Side-chain swaps in an antibody Fv against yeast EGO2

The target is protein EGO2 from Saccharomyces cerevisiae: MEAEKQSDIKGTIAFDTHGNVIESTGVGSQRIEDIGDLSKVTLDAEGFAQVQGDSLLVHLYKRNDITLAVYTSAQ

The starting Fv, with heavy (H:) and light (L:) chains each numbered sequentially, is: VH: EVQLVQSGAEVKKPGSSVKVSCKASGYTFSGHLISWVRQAPGQGLEWMGEIVPPFKITYYAQKFQGRVTITADESTSTAYMELSSLRSEDTAVYYCARDSLEDDEGFDYWGQGTLVTVSS VL: NFMLTQPHSVSESPGKTVTISCTRSSGSIRIGYYQWYQQRPGSAPTTVIYRNDERPSGVPDRFSGSIDSSSNSASLTISGLKTEDEADYYCQSWNVSYLEDVFGGGTKLTVL

Co-folded model of the target and the binder:
């Protein structure tokens, strides 16, 4: 297998269980409308999910009852 | 039984780098965050950064940005912290700690600590 | 970017009750959850309180936690103090705005 590279973060959205934005950074601030779809994504058994877009990959996990969407470059 | 076992103590010269390992066992490695926390002699706990192993996403405390690199190898269930450009004030015990996102219990398990001494 | 401020030291007699404060400098104490760690000399920290007021298995019920919005602080309360409670205590929370974990400065508890 090829050596794994760390993803670089392009932006983030943090939102609560009601879909209210707590914080956003970078490209996440221009993508607040994604929350509607992202809130419907089912996290896997380990508490994670990925959503592939055209130019961005979104990593989802929950911490402290806050959903964190982390936008990175698409592979 | 959850365990985090760290590599042994190191003595380093100023300007060099150190890489500390943290081997996890007893749980699903990819289901938890690993943080690195240091403690200088007689001082408090200082969070350095963390990694989300399945995504390889890292977050670093601003103080250490540019000097610290945190990585993980899922195949060996091992996290690493590398601190570069070492100075005498980097002398500390370095801990890895697990955060269970599913249980949301904060840092529920800690490694035994690794003493790094930076001296000329 | 917030700080968690704890008293440097507290002391109290065996059998008495002590409360250690952890004051958040900015933003609401109600954002995120607060943990408390006990650290004895030469040992790694261990959790005594998580999610503001919950105890891990094996932690005696004389340890309790709370948060208070009016003072913007978290508190660790230890009742029925025992000599083995003598340790350093740290509060901690996650800062969602910067994606960083924040520790308080630590409190040395002396049981006299």
């Amino acid at each position: 297998m090829e050596a794994e590279k760390q993803s670089d973060i392009k932006g983030t959205i943090a939102f609560d269980t009601h879909g209210n934005v707590i914080e956003s950074t970078g490209v996440g601030s221009q993508r607040i409308e994604d929350i509607g779809d992202l809130s419907k994504v089912t996290l896997d058994a380990e508490g994670f999910a990925q959503v592939q877009g055209d130019s961005l990959l979104v990593h989802l996990y929950k911490r402290n009852d806050i959903t964190l969407a982390v936008y990175t470059s698409a592979q | 039984e959850v365990q985090l076992v760290q590599s042994g103590a190191e003595v380093k010269k100023p300007g060099s780098s150190v890489k500390v390992s943290c081997k996890a066992s007893g749980y699903t490695f990819s289901g938890h965050l690993i943080s690195w926390v240091r403690q200088a002699p007689g001082q408090g706990l200082e969070w350095m950064g963390e990694i989300v192993p399945p995504f390889k996403i890292t977050y670093y405390a601003q103080k250490f940005q540019g000097r610290v690199t945190i990585t993980a190898d899922e195949s060996t269930s091992t996290a690493y912290m590398e601190l570069s450009s070492l100075r005498s004030e980097d002398t500390a015990v370095y801990y890895c700690a697990r955060d269970s996102l599913e249980d949301d219990e904060g840092f529920d398990y800690w490694g035994q600590g690794t003493l790094v001494t930076v001296s000329s | 970017n917030f700080m968690l401020t704890q008293p440097h030291s507290v002391s109290e007699s065996p059998g008495k009750t002590v409360t250690i404060s952890c004051t958040r400098s900015s933003g609401s104490i109600r954002i995120g959850y607060y943990q408390w760690y006990q650290q004895r000399p030469g040992s790694a920290p261990t959790t005594v309180i998580y999610r503001n007021d919950e105890r891990p298995s094996g932690v005696p019920d004389r340890f309790s936690g709370s948060i208070d919005s009016s003072s913007n602080s978290a508190s660790l309360t230890i009742s029925g103090l025992k000599t083995e409670d003598e340790a350093d205590y740290y509060c901690q929370s996650w800062n969602v705005s910067y994606l960083e974990d924040v520790f308080g400065g630590g409190t040395k508890l002396t049981v006299l």

All structures and binding effects here are model predictions, and experiments might show otherwise.

The first step is H:K56D/L:G32V. H:K56 forms a salt bridge with E4 of the target (whose residues carry no prefix), and L:G32 only grazes N64. Predicted affinity is higher, and this design becomes the template, the best so far and the basis for further swaps. H:D56 gives up the bridge and lies lightly against Q6 and S7, while L:V32 rests on N64. Elsewhere, H:F55 reaches L60 and L:V96 leaves I66. Covering N64 may help, but neither swap is tested alone.

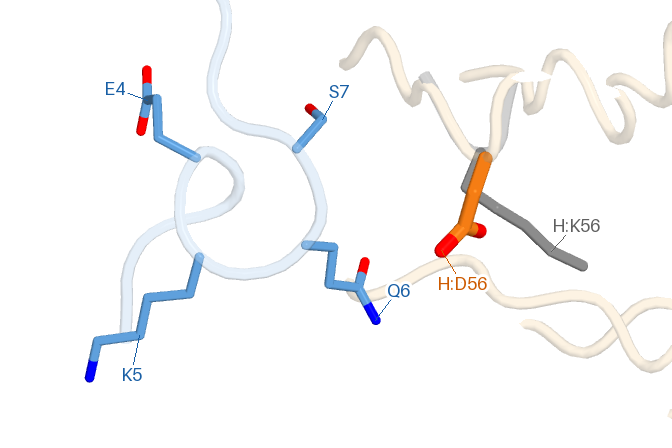
H:K56D is shown with the old side chain in gray, the new one in orange, and target residues E4, K5, Q6 and S7 in blue. Here and below, any dashes link polar atoms that lie close in one sampled model; the description keeps to bonds found in a majority of the models.

Next comes L:R30Y/L:I31K. L:R30 has no lasting contact with the target, and L:I31 brushes N64 and I66. The pair is predicted to weaken binding and is dropped. L:Y30 finds no partner, L:K31 only skims I22, N64 and I66, and the heavy chain loses some packing on Y61 and V70. A charge beside two target isoleucines may be a poor match.

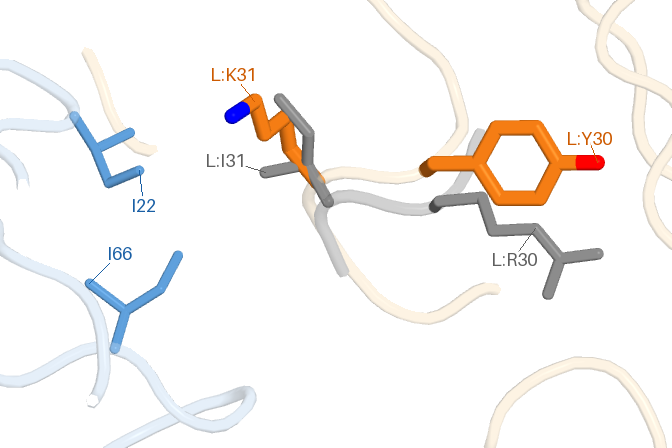
L:I31K and L:R30Y are shown with target residues I22 and I66.

H:D99Q/H:E105T/L:V32G replaces an aspartate paired with R63, a glutamate with no stable partner, and the valine on N64. Predicted affinity is about unchanged, so the template stays. H:Q99 and L:G32 keep only faint contacts, and the pose shifts, taking H:V52 and H:F55 off F48 while H:K19 pairs with E2. Either the lost contacts are worth little or the new ones compensate.

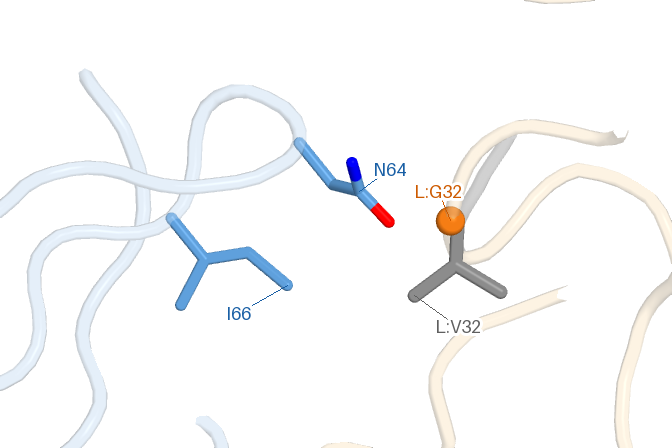
L:V32G is shown with target residues N64 and I66.

H:P54M/H:F55L/H:I57Q alters CDR-H2 where it lies across the target's strands. H:P54 touches F48, H:F55 spans F48 to Q50 and H59 to Y61, and H:I57 meets I9, H59 and V70. The result is a large predicted loss, and the swaps are discarded. H:M54 reaches E46 and F48, H:L55 keeps only F48, H59 and Y61, and H:Q57 lies on S7 and V70. The hydrogen bond from H:Y59 to Y61 also goes. A polar amide probably suits this largely nonpolar patch poorly, and removing proline may loosen the loop.

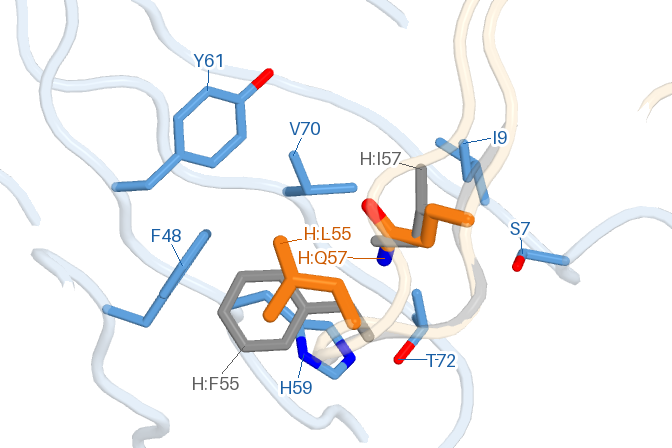
H:F55L and H:I57Q are shown with target residues including I9, F48, H59, Y61 and V70.

In H:E102R/L:I31S/L:V32T, the outgoing glutamate has no regular contact, the isoleucine grazes N64 and I66, and the valine sits on N64. Predicted binding holds level, and the template is retained. H:R102 approaches A45 and E46 without forming a salt bridge, L:S31 brushes I66, and CDR-H2 rearranges around F48. L:T32 stays on N64, plausibly because threonine shares valine's branched shape.

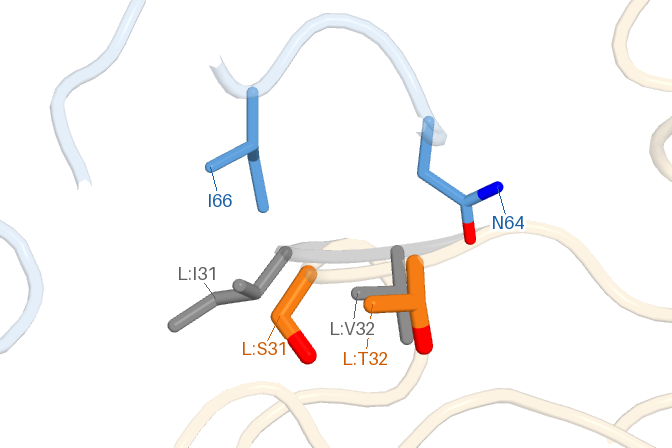
L:V32T and L:I31S are shown with target residues N64 and I66.

H:D99E/L:V32T/L:D101T changes two aspartates that pair with R63, along with the valine on N64. This step is predicted to diminish binding and is not kept. H:E99 preserves its salt bridge and L:T32 its packing, but L:T101 hardly reaches R63. Losing the light chain's negative charge at this arginine is the likeliest cause, although it is not isolated.

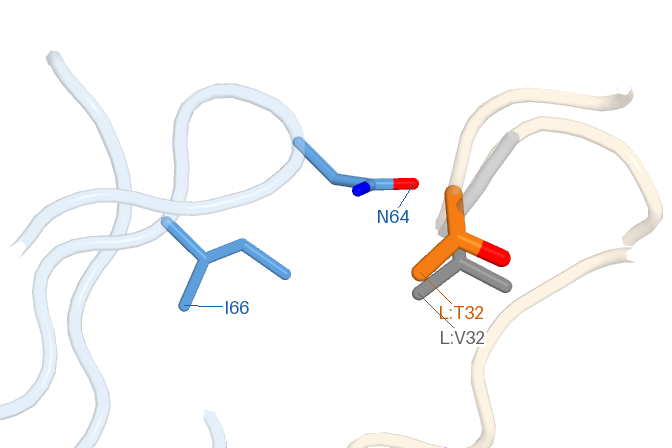
L:V32T is shown beside target residues N64 and I66.

H:D99Q/L:Y33S removes a salt bridge to R63 and a tyrosine that lies against, and hydrogen bonds to, N64 and D65. There is no clear predicted gain or loss, so the template stands. L:S33 keeps the backbone hydrogen bond to N64 and adds one through its side chain, perhaps offsetting the missing ring. H:Q99 scarcely meets R63, and H:E50 loses its bridge too, suggesting that the acids around R63 are not all equally needed.

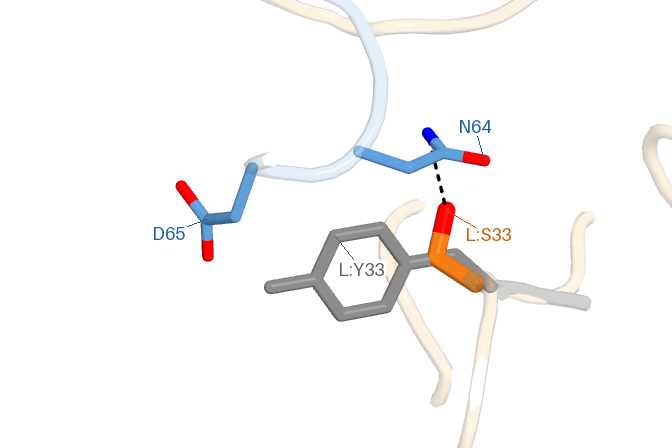
L:Y33S is shown with target residues N64 and D65.

The following step is H:I57L/H:D99E/H:E102V. H:I57 contacts I9, H59 and V70, H:D99 pairs with R63, and H:E102 has no settled partner. Predicted affinity is slightly higher, and all three swaps enter the template. H:L57 and H:E99 retain their predecessors' contacts, H:V102 now rests against E46, and H:D104 no longer sits close to the like-charged D65. Added packing and less repulsion between acids may explain the small gain.

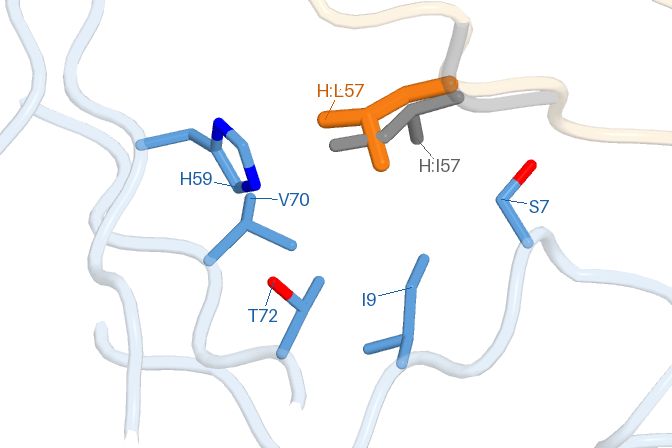
H:I57L is shown with target residues S7, I9, H59, V70 and T72.

L:W94E/L:S97N/L:D101E alters CDR-L3. L:W94 lies against R63, N64 and I66, L:S97 hydrogen bonds to E23, and L:D101 pairs with R63. The swaps are predicted to weaken binding greatly and are set aside. The variant cannot be placed reliably on the target, so there are no new contacts to explain the loss or single out a swap.

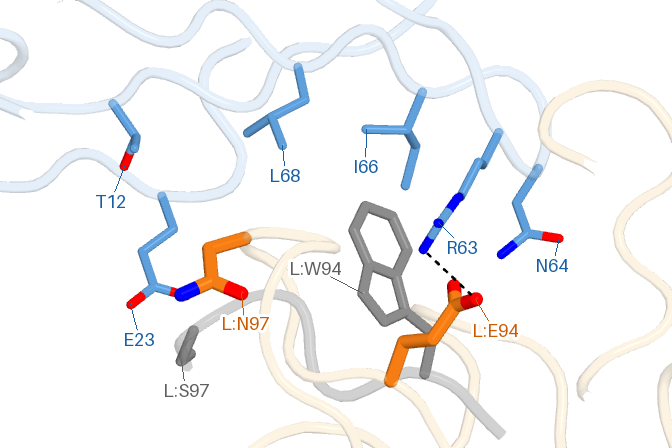
L:W94E and L:S97N are shown with target residues including E23, R63, N64 and I66.

H:L33M/H:F55H exchanges a leucine on F48 and the phenylalanine spanning F48 to Q50 and H59 to Y61. A slight predicted gain makes this the new template. The pose shifts: H:M33 stays on F48, H:P53 joins it, and H:P54 moves from F48 to Q50, while H:H55 holds no lasting contact. Neighboring residues may make up for the phenylalanine, but the contacts do not clearly explain the gain.

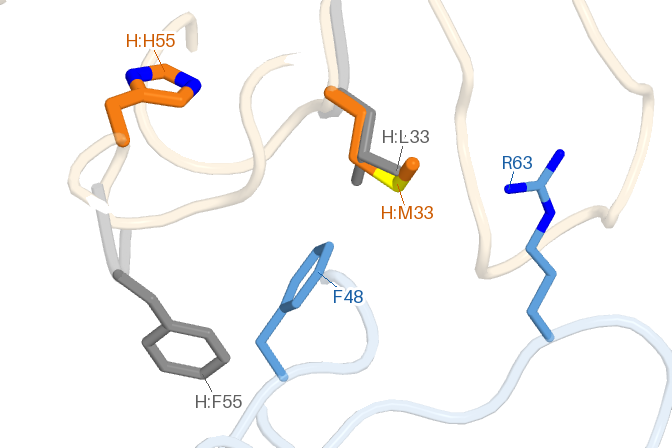
H:F55H and H:L33M are shown with target residues F48 and R63, with the old binder laid onto the new pose.

In H:P54V/L:I31L, the outgoing proline rests on Q50 and the isoleucine skims N64 and I66. Predicted affinity is lower, and the template remains. H:V54 meets F48, L:L31 meets I22, and H:H55 engages F48 and Q50, but H:V52 leaves Y61, H:P53 leaves F48 and H:L57 leaves I9. Both steps replacing H:P54 bring predicted losses, hinting that proline holds a useful loop shape, though neither changes it alone.

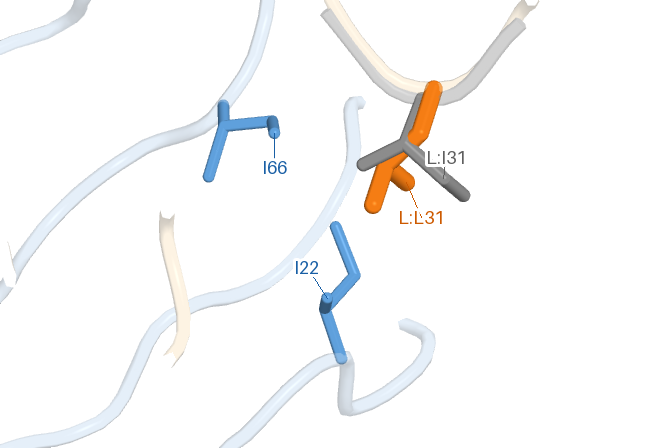
L:I31L is shown with target residues I22 and I66.

H:E105T/L:V32T replaces a glutamate without a stable contact and the valine on N64. Predicted binding is much the same, and neither swap is adopted. H:T105 likewise finds no partner, and L:T32 takes over the packing on N64. Both positions appear tolerant of these changes.

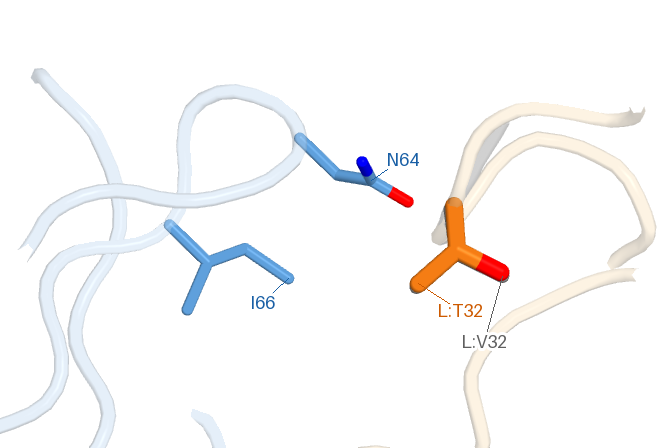
L:V32T is shown near target residues N64 and I66.

H:E99W/L:Y33K exchanges the glutamate paired with R63 and the tyrosine bonded to N64 and D65. Predicted affinity hardly moves, leaving the template in place. H:W99 lies against R63 and L:K33 forms a salt bridge with D65, while H:M33, H:V52 and H:L101 come off F48. An aromatic ring suits arginine and lysine suits aspartate, but these pairings may only balance what is lost.

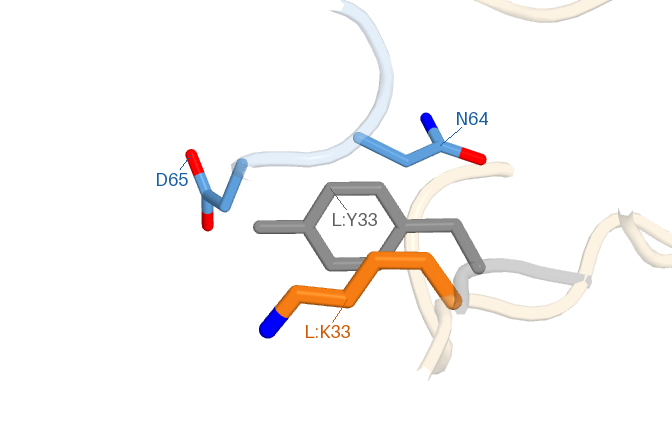
L:Y33K is shown with target residues N64 and D65.

H:Y59I/L:W94Q replaces two aromatic residues. H:Y59 touches I9 and Y61 and hydrogen bonds to the latter, while L:W94 covers R63, N64 and I66. The predicted effect is roughly neutral, and the template carries on. H:I59 keeps only faint contacts, but L:Q94 hydrogen bonds to the R63 backbone, H:D56 to Q50 and H:T58 to the S7 backbone. These bonds may compensate for the lost packing.

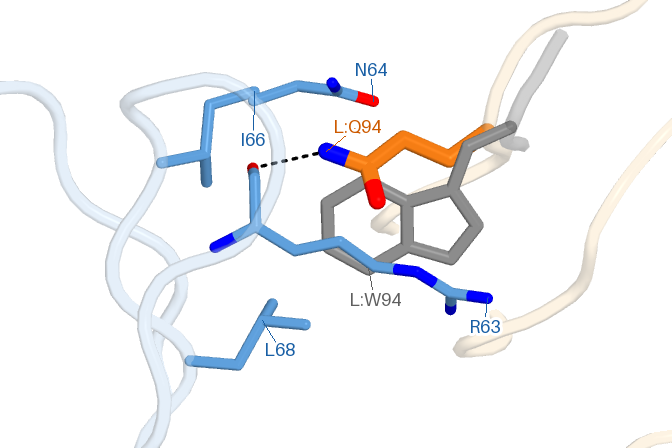
L:W94Q is shown with target residues R63, N64, I66 and L68.

H:D56N/L:V32T changes an aspartate that grazes Q6, S7 and H59, and the valine on N64. Predicted affinity is again similar, so the template is kept. H:N56 hydrogen bonds to S7 through its backbone, and L:T32 rests on N64. Bonds to this loop may add little because they replace bonds to water.

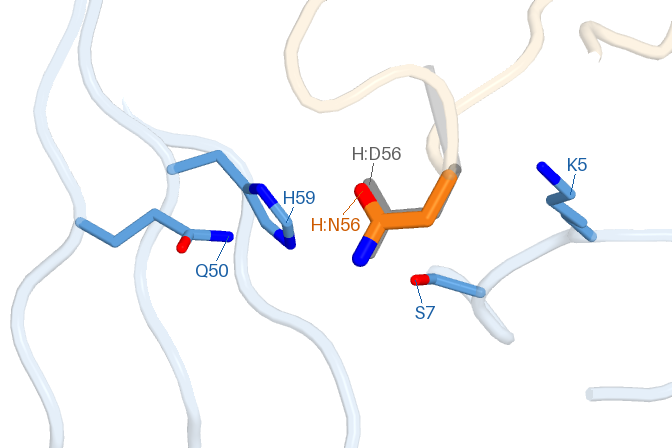
H:D56N is shown with target residues K5, S7, Q50 and H59.

The best design overall carries H:L33M/H:F55H/H:K56D/H:I57L/H:D99E/H:E102V/L:G32V. Its predicted affinity is far higher than that of the starting Fv, and its interface is modelled with confidence. Its sequence is: VH: EVQLVQSGAEVKKPGSSVKVSCKASGYTFSGHMISWVRQAPGQGLEWMGEIVPPHDLTYYAQKFQGRVTITADESTSTAYMELSSLRSEDTAVYYCARESLVDDEGFDYWGQGTLVTVSS VL: NFMLTQPHSVSESPGKTVTISCTRSSGSIRIVYYQWYQQRPGSAPTTVIYRNDERPSGVPDRFSGSIDSSSNSASLTISGLKTEDEADYYCQSWNVSYLEDVFGGGTKLTVL

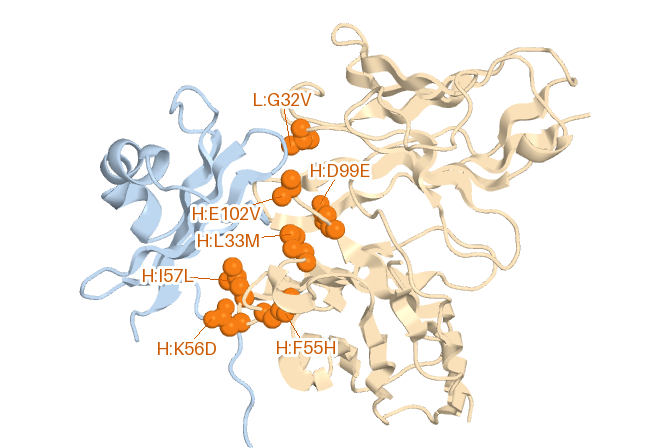
The final complex is shown with the target in pale blue, the binder in pale orange, and the side chains that differ from the start as orange spheres.

Against EGO2, the predictions favor nonpolar cover for the exposed strands. H:M33, H:V52, H:P53 and H:L101 gather on F48, with H:V52, H:Y59 and H:L101 on Y61. Leucine or isoleucine at H:57 suits I9, H59 and V70, and proline appears preferable at H:54. Aspartate at H:56 and valine at H:102 each accompany a predicted gain, though only alongside other swaps.

Around R63, the predictions favor acidic partners, supplied by H:E50, H:E99 and L:D101. The light-chain aspartate seems the most worth keeping, whereas H:99 also accepts glutamine or tryptophan. The N64 and D65 loop, met by H:D104 and CDR-L1, accepts valine or threonine at L:32 and varied polar or charged partners at L:33.

The combinations to avoid are those that replace H:P54 or L:D101, or that put glutamine at H:57, lysine at L:31 or glutamate at L:94, although no single swap is shown to be responsible. An extra hydrogen bond or salt bridge does not reliably bring a predicted gain, particularly near the target's N-terminus.